A minibinder against a Weeksellaceae replication initiation protein

The target is a replication initiation protein from Weeksellaceae, or possibly one domain of it: MFYGINGYKKEDKLIYQHNVITSGRYDYSACMLDILFMVLSGLEKDKLEYNIHVQDIEIITGRKWNLKQLRESTENIGSRMFEIETPESFEQLWLFSRVKYLKGTGSFTVKLNDEAMPYFFDLKNNFTSMQLKSVLNCSSKYAKRLYAIACQWRSVGIKRFEIEELKKMLGLIDKKEMNSLKGFPTLKNLF

The starting design is a 64-residue minibinder: ERSFRRGRLFAFFLQVLFPRFSGDTIYFSSSGFDIFLRFFREGDSEEADRAIEIFIRYLRMRNR

Structure prediction before any mutation:
Amino acid sequence: MFYGINGYKKEDKLIYQHNVITSGRYDYSACMLDILFMVLSGLEKDKLEYNIHVQDIEIITGRKWNLKQLRESTENIGSRMFEIETPESFEQLWLFSRVKYLKGTGSFTVKLNDEAMPYFFDLKNNFTSMQLKSVLNCSSKYAKRLYAIACQWRSVGIKRFEIEELKKMLGLIDKKEMNSLKGFPTLKNLF
Amino acid sequence: ERSFRRGRLFAFFLQVLFPRFSGDTIYFSSSGFDIFLRFFREGDSEEADRAIEIFIRYLRMRNR
């Protein structure tokens, strides 16, 4: 048995994800979801910056990462916000504030947005537990998202989704609407 | 043989998801979630991705 980055064991490791992230409205690539999962696997209390070695993910999954796809995925980090709606408010939140590639090291750092800290560290009873190896081995972004959603609700008995809300969660909304609101939710919904 | 296993996993995925539609809603039971999760943990990842792709296409085509 060996450990990868952040003490991951080769055996199934559980990660814990705030339900806001599991059910959030966002359109992360498979690569960005894997970055999120690796951060979750190595969380240290009140630590905002994490180093991720590409090799660790490749060892866990048995697959090579596409470095071009990694670069493309992280270039859009600023346009990939979470939308959170409650009866009282509509919130826009970015989980990550910076990705920094470390030349010659096969690694990069990811910094959590300071405003996102409650969604990483203040879980109380509002979390989804998932097996790290299982989510990394899902190959598509949709498989990763649906796996997490299933983990969230498996113990509750029945979960109903409005189809339109599920489409929003998975980033399947109208491209014209997304383009007109890129980076900014529709102000029409505030009034 | 291999084709048979792929067909069974795909059929289970569809049976869990599609019969549960009611108007503009979809719902999952706990047994449906358990089958879904087992599908990803024990199944062929290629079959899982294909089943997911079909489901996503359905969501995209569904009008409110």

Every structure and binding effect described here comes from computer prediction, and none from measurement. Residues numbered above 130 belong to the target, and those up to 64 to the binder.

The site combines a strand edge with a helical surface. The binder's second strand pairs with the target backbone around K159 and F161. Its second helix lies against Y147, A150 and R154, and its third runs from S139 past Y142 and L146 to L166 and L172. Each mutant is made from, and compared with, the working design, meaning the best so far.

The L37->I mutant is predicted to bind more strongly than the starting design. In the second helix, isoleucine touches Y147, A150, C151 and R154 just as leucine does, while F55 loses contact with L166. These contacts do not explain the gain, though the branched side chain may fit the patch better. I37 is carried forward.

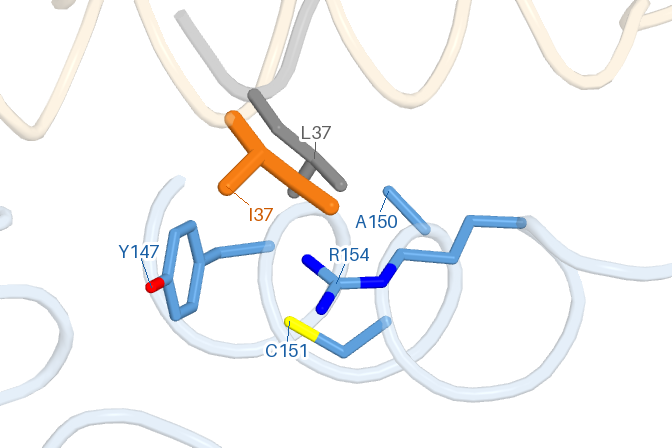
L37->I beside Y147, A150, C151 and R154, with the old side chain gray, the new one orange and target residues blue. Only one of the repeated predictions is pictured each time, with dashes for its possible hydrogen bonds; a bond that most other predictions lack is treated as absent in the text.

With D49->S and R62->Q, both in the third helix, the binder is expected to hold far more loosely. Aspartate 49 packs against S139 and hydrogen-bonds to its side chain and backbone, whereas serine loses the packing and the backbone bond. Glutamine 62 stays against I163 and adds a backbone bond to K167. The reduced grip on S139 is a plausible cause, but the mutations are not separated.

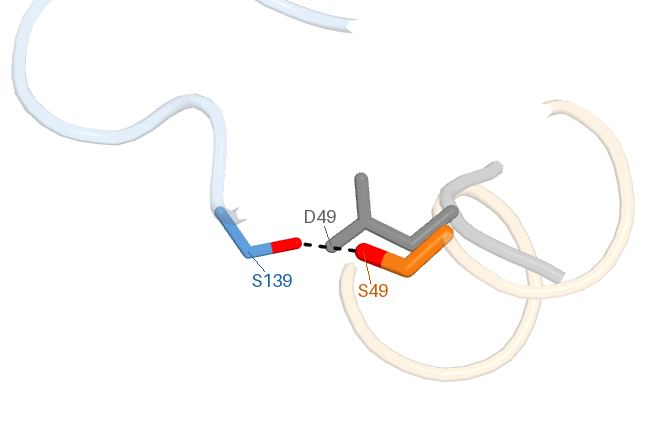
D49->S near S139, with the old binder laid onto the new pose.

Together, T25->S and R41->D strengthen the modelled complex. On the second strand, serine stays against R160 and adds a hydrogen bond to it. In the second helix, arginine 41 touches Q131 but puts a positive charge near R154; aspartate removes that repulsion and hydrogen-bonds to S134 and Y147. Either mutation could contribute, and both join the working design.

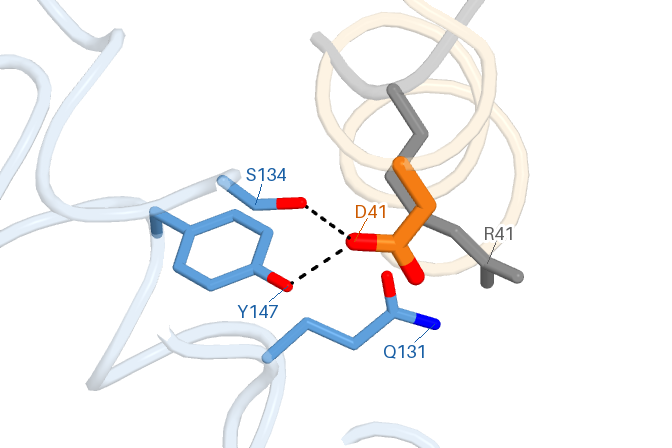
R41->D with Q131, S134 and Y147.

For D41->H with R62->E, the prediction is a loss. Histidine rests against Q131 and Y147 and keeps the hydrogen bond to Y147, but not that to S134. Glutamate 62 only grazes I163 and K167, where arginine packs against I163. New contacts from S45 to N137 and from D49 to C138 apparently do not compensate.

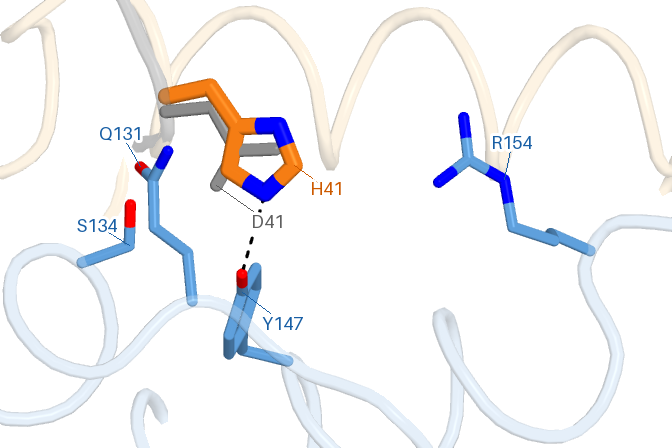
D41->H among Q131, S134, Y147 and R154.

The mutant carrying L59->K and N63->Y has much weaker predicted binding. Leucine 59, in the third helix, lies against L166 and L172 and bonds to K167 through its backbone, while N63, in the terminal loop, hardly reaches K167. The mutant has no reliable pose, so its contacts are unknown. Placing a charge among leucines is a likely difficulty.

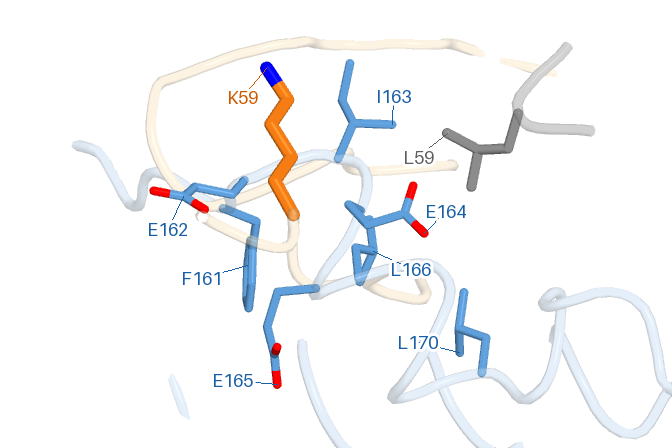
L59->K near I163, L166 and L170, with the mutant laid onto the earlier pose.

With I26->V and F36->M, the binder is probably far looser in the prediction. Isoleucine 26 pairs its backbone with F161 and packs against F161 and I163, and phenylalanine 36, in the second helix, covers L146 and A150. No dependable arrangement emerges for the mutant. Both replacements are hydrophobic but smaller, which suggests that size or shape matters at one or both sites.

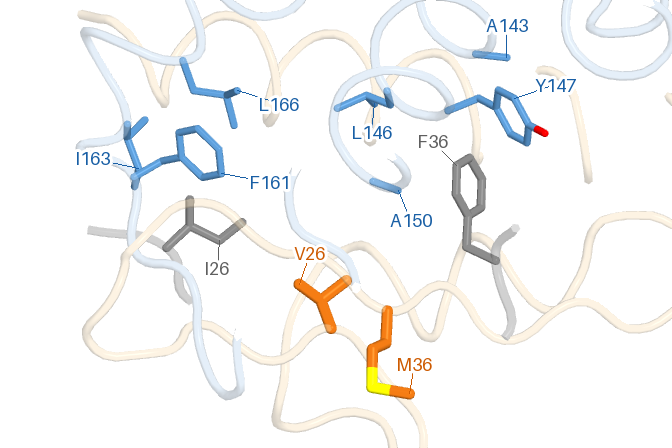
I26->V and F36->M near L146, A150, F161 and I163, with the mutant laid onto the earlier pose.

The third-helix pair D49->E and I52->V makes the computed complex stronger. Glutamate preserves the packing and hydrogen bonds at S139, and valine still meets Y142, A143 and L146. Elsewhere F55 regains L166, while F21 leaves I163 and F36 leaves A150. The longer acid and smaller hydrophobe may seat the helix better, though the contacts give no clear reason. Both are carried forward.

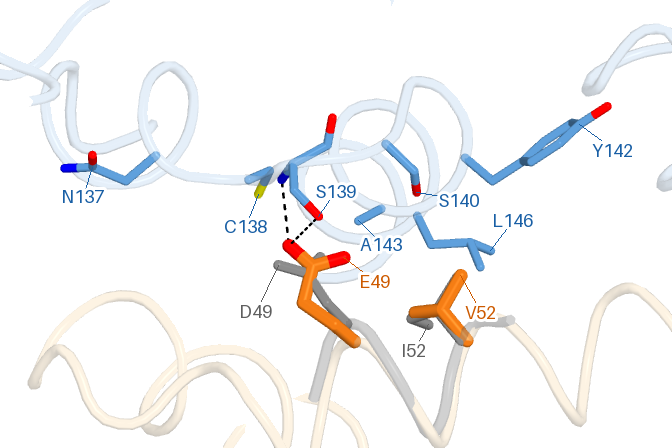
D49->E and I52->V with S139, Y142, A143 and L146.

F36->I with F40->H gives a large predicted loss. In the working design these second-helix rings form an apolar face, F36 against L146 and Y147, and F40 against C138, A143 and Y147. The mutant docks differently, with isoleucine 36 at I158 and R160 and histidine 40 without a stable partner. A smaller and more polar face seems unable to hold the helix in place.

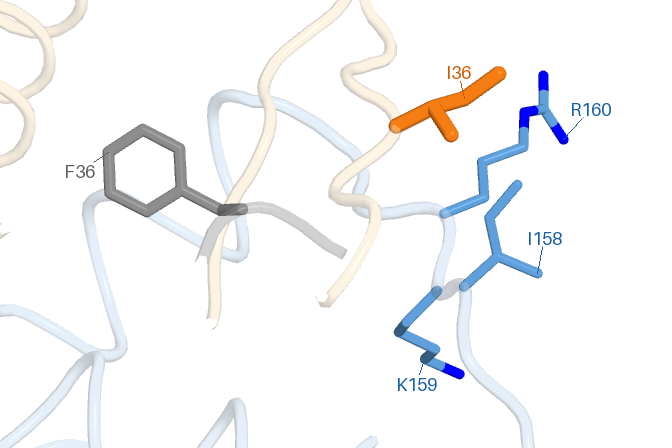
F36->I near I158, K159 and R160, with the old binder laid onto the new pose.

Binding of the D24->N, L59->V mutant is computed to be far weaker than that of the working design. The pose shifts, and position 24, in the loop before the second strand, loses its backbone bond to I163. Valine 59 touches K167 instead of L166 and L172, and R60 also leaves L172. Valine may be too short here, although the loop mutation could share responsibility.

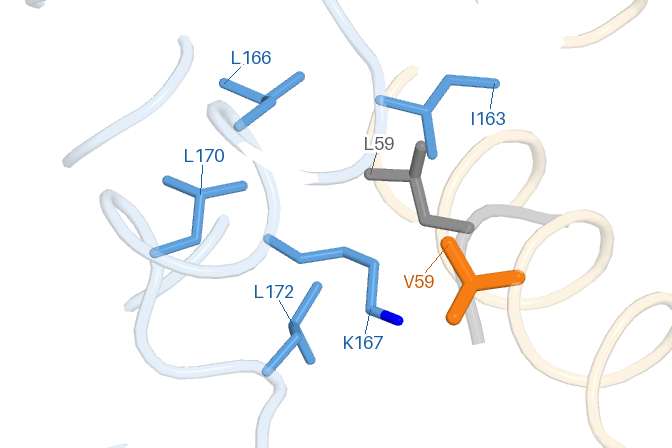
L59->V among I163, L166, K167, L170 and L172.

I56->V with N63->E is expected to loosen the binder greatly. Valine, in the third helix, still meets Y142 and L172, and glutamate loses the asparagine's faint contact with E164 and K167. The pose shifts, separating Y27 from I158 and F33 from R154, and undoing the packing of D41 on Y147. Repulsion from E164 or reduced bulk at 56 might start this movement.

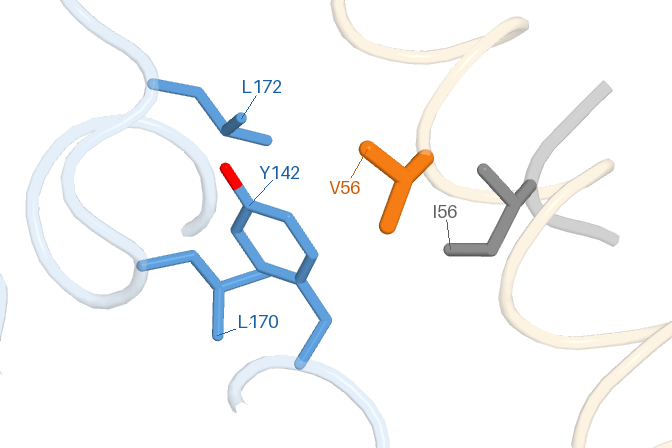
I56->V with Y142, L170 and L172.

With R20->E and D41->L, the modelled complex weakens sharply. Position 20, on the first strand, has no lasting target contact with either side chain. Leucine 41 cannot form the aspartate's hydrogen bonds to S134 and Y147, and merely brushes them and Q131. This loss is the likelier cause, though the charge reversal could act indirectly.

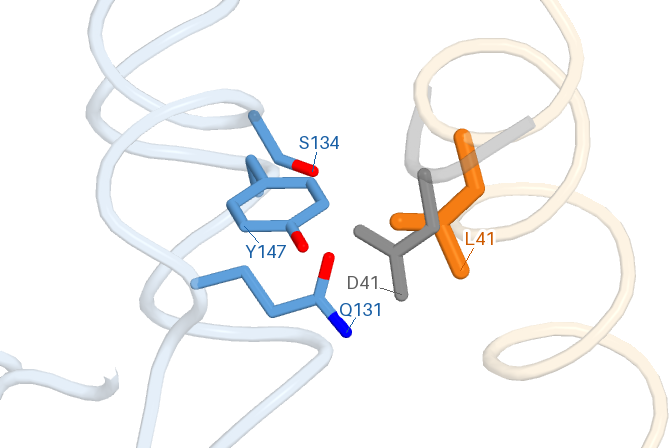
D41->L beside Q131, S134 and Y147.

The prediction for F28->Y with F33->N is a large loss. On the second strand, F28 bonds to the K159 backbone and packs against F161; in the second helix, F33 rests on A150, W153 and R154. The mutant adopts another pose, with tyrosine 28 disengaged and asparagine 33 pairing its backbone with I163. Added polarity probably unsettles this apolar junction.

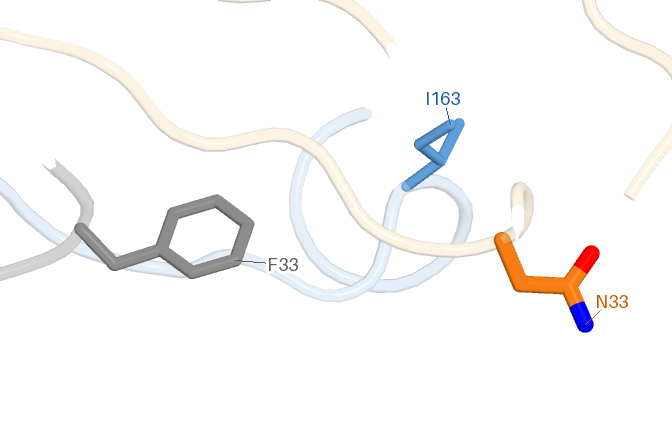
F33->N near I163, with the old binder laid onto the new pose.

The S25->W, D34->Q mutant is predicted to bind about as well as the working design, which stays unchanged. Tryptophan gives up the hydrogen bond to R160 but spreads across R160, F161 and E162. In the second helix, glutamine trades the aspartate's salt bridge with R154 for a bond to that residue's backbone. Both positions may be tolerant, or their effects may cancel.

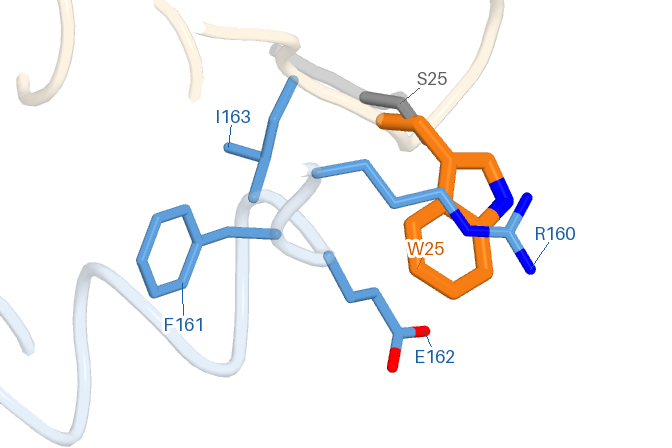
S25->W along R160, F161, E162 and I163.

With F55->H and I56->E, a far looser binder is expected. These third-helix neighbors cover hydrophobic groups, F55 on L146 and L166, and I56 on Y142 and L172. The mutant cannot be placed with confidence, plausibly because burying a polar ring and a carboxylate costs them their contact with water.

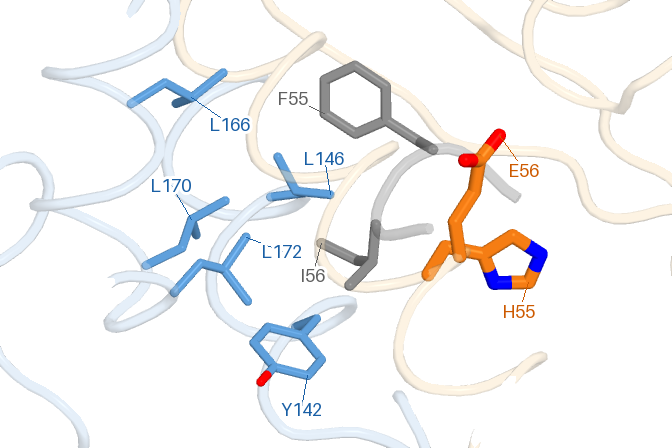
F55->H and I56->E near Y142, L146, L166 and L172, with the mutant laid onto the earlier pose.

D41->R together with F55->H weakens the computed complex. Arginine gives up the hydrogen bonds to S134 and Y147 and returns a positive charge to the vicinity of R154. Histidine 55 holds neither L146 nor L166, though I26 now reaches L166. Both the repulsion and the lost packing could contribute.

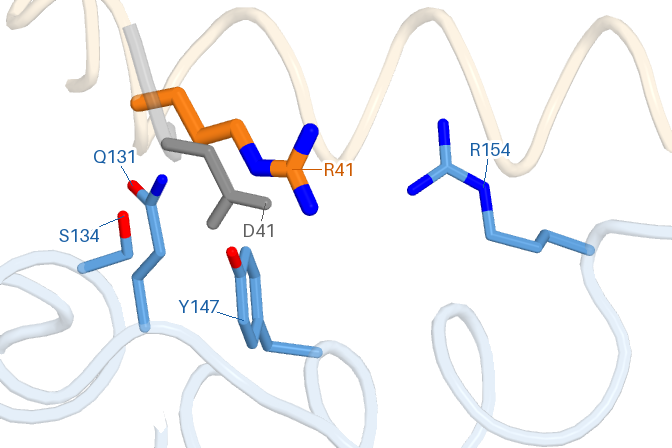
D41->R among Q131, S134, Y147 and R154.

I37->W alone brings a large predicted loss. Tryptophan keeps Y147 and R154 but loses A150 and C151, and D41 parts from Q131. The indole is probably too bulky to settle against the small residues that leucine and isoleucine both reach.

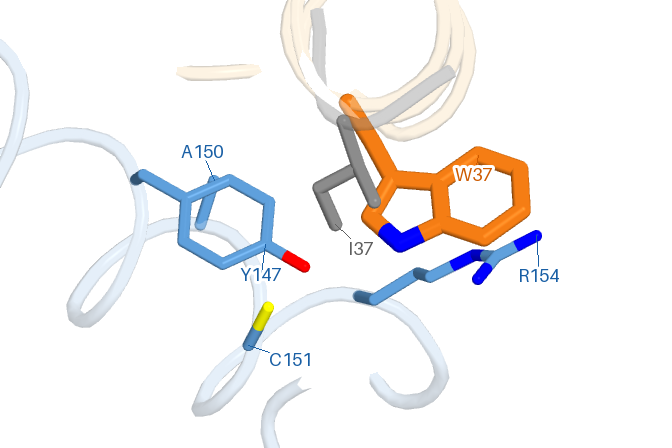
I37->W with Y147, A150, C151 and R154.

The E49->D, I56->V mutant has weaker predicted binding than the working design. Aspartate keeps the interactions with S139, adding packing on C138 and a bond to the S140 backbone, and valine retains Y142 and L172. F21 and F36 also regain I163 and A150, so the contacts do not account for the result. Both mutants containing V56 fare worse, which hints that isoleucine fills the space better.

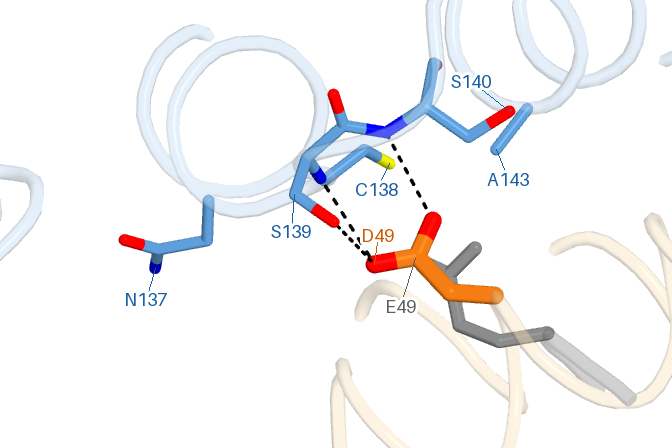
E49->D beside N137, C138, S139, S140 and A143.

With F36->K and D41->L, the binder is expected to be much looser. Lysine replaces the ring lying against L146 and Y147, and leucine replaces the carboxylate bonded to S134 and Y147. No trustworthy pose results, perhaps because an apolar site receives a charge while a polar site loses its partner.

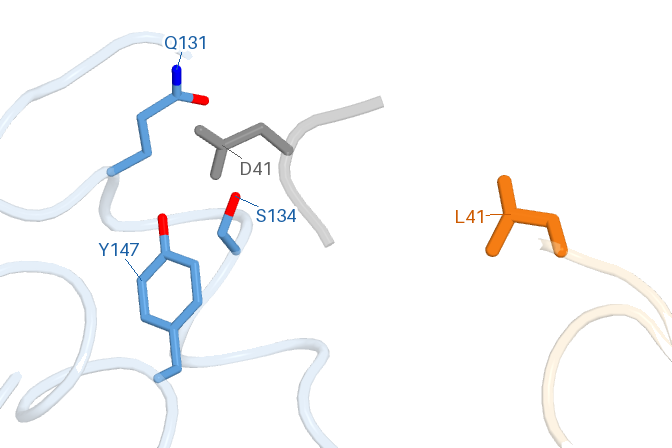
D41->L near Q131, S134 and Y147, with the mutant laid onto the earlier pose.

The best design overall carries T25->S, L37->I, R41->D, D49->E and I52->V. It has a confidently modelled interface and far stronger predicted binding than the start. Its sequence is: ERSFRRGRLFAFFLQVLFPRFSGDSIYFSSSGFDIFIRFFDEGDSEEAERAVEIFIRYLRMRNR

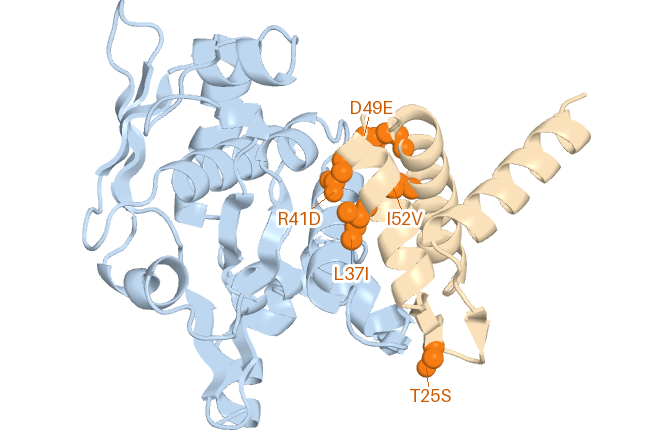
The final complex, with the target pale blue, the binder pale orange and side chains that differ from the start as orange spheres.

The predictions favor a binder that pairs its backbone with K159, F161 and I163 through positions 28, 26 and 24, and surrounds that pairing with hydrophobic side chains. These include isoleucine at 26, phenylalanine at 28, 33, 36, 40 and 55, and isoleucine and leucine at 56 and 59, facing L172. Position 37 prefers isoleucine to leucine and especially to tryptophan, and valine suffices at 52.

At the polar rim, they favor aspartate at 41 for S134 and Y147, and glutamate at 49 for S139, while 25 and 34 appear more adaptable. They disfavor polar or charged groups on the hydrophobic face, smaller side chains at 36, 56 and 59, and arginine or leucine at 41. Only the preferences at 37 rest on single mutations; the rest are inferred from pairs.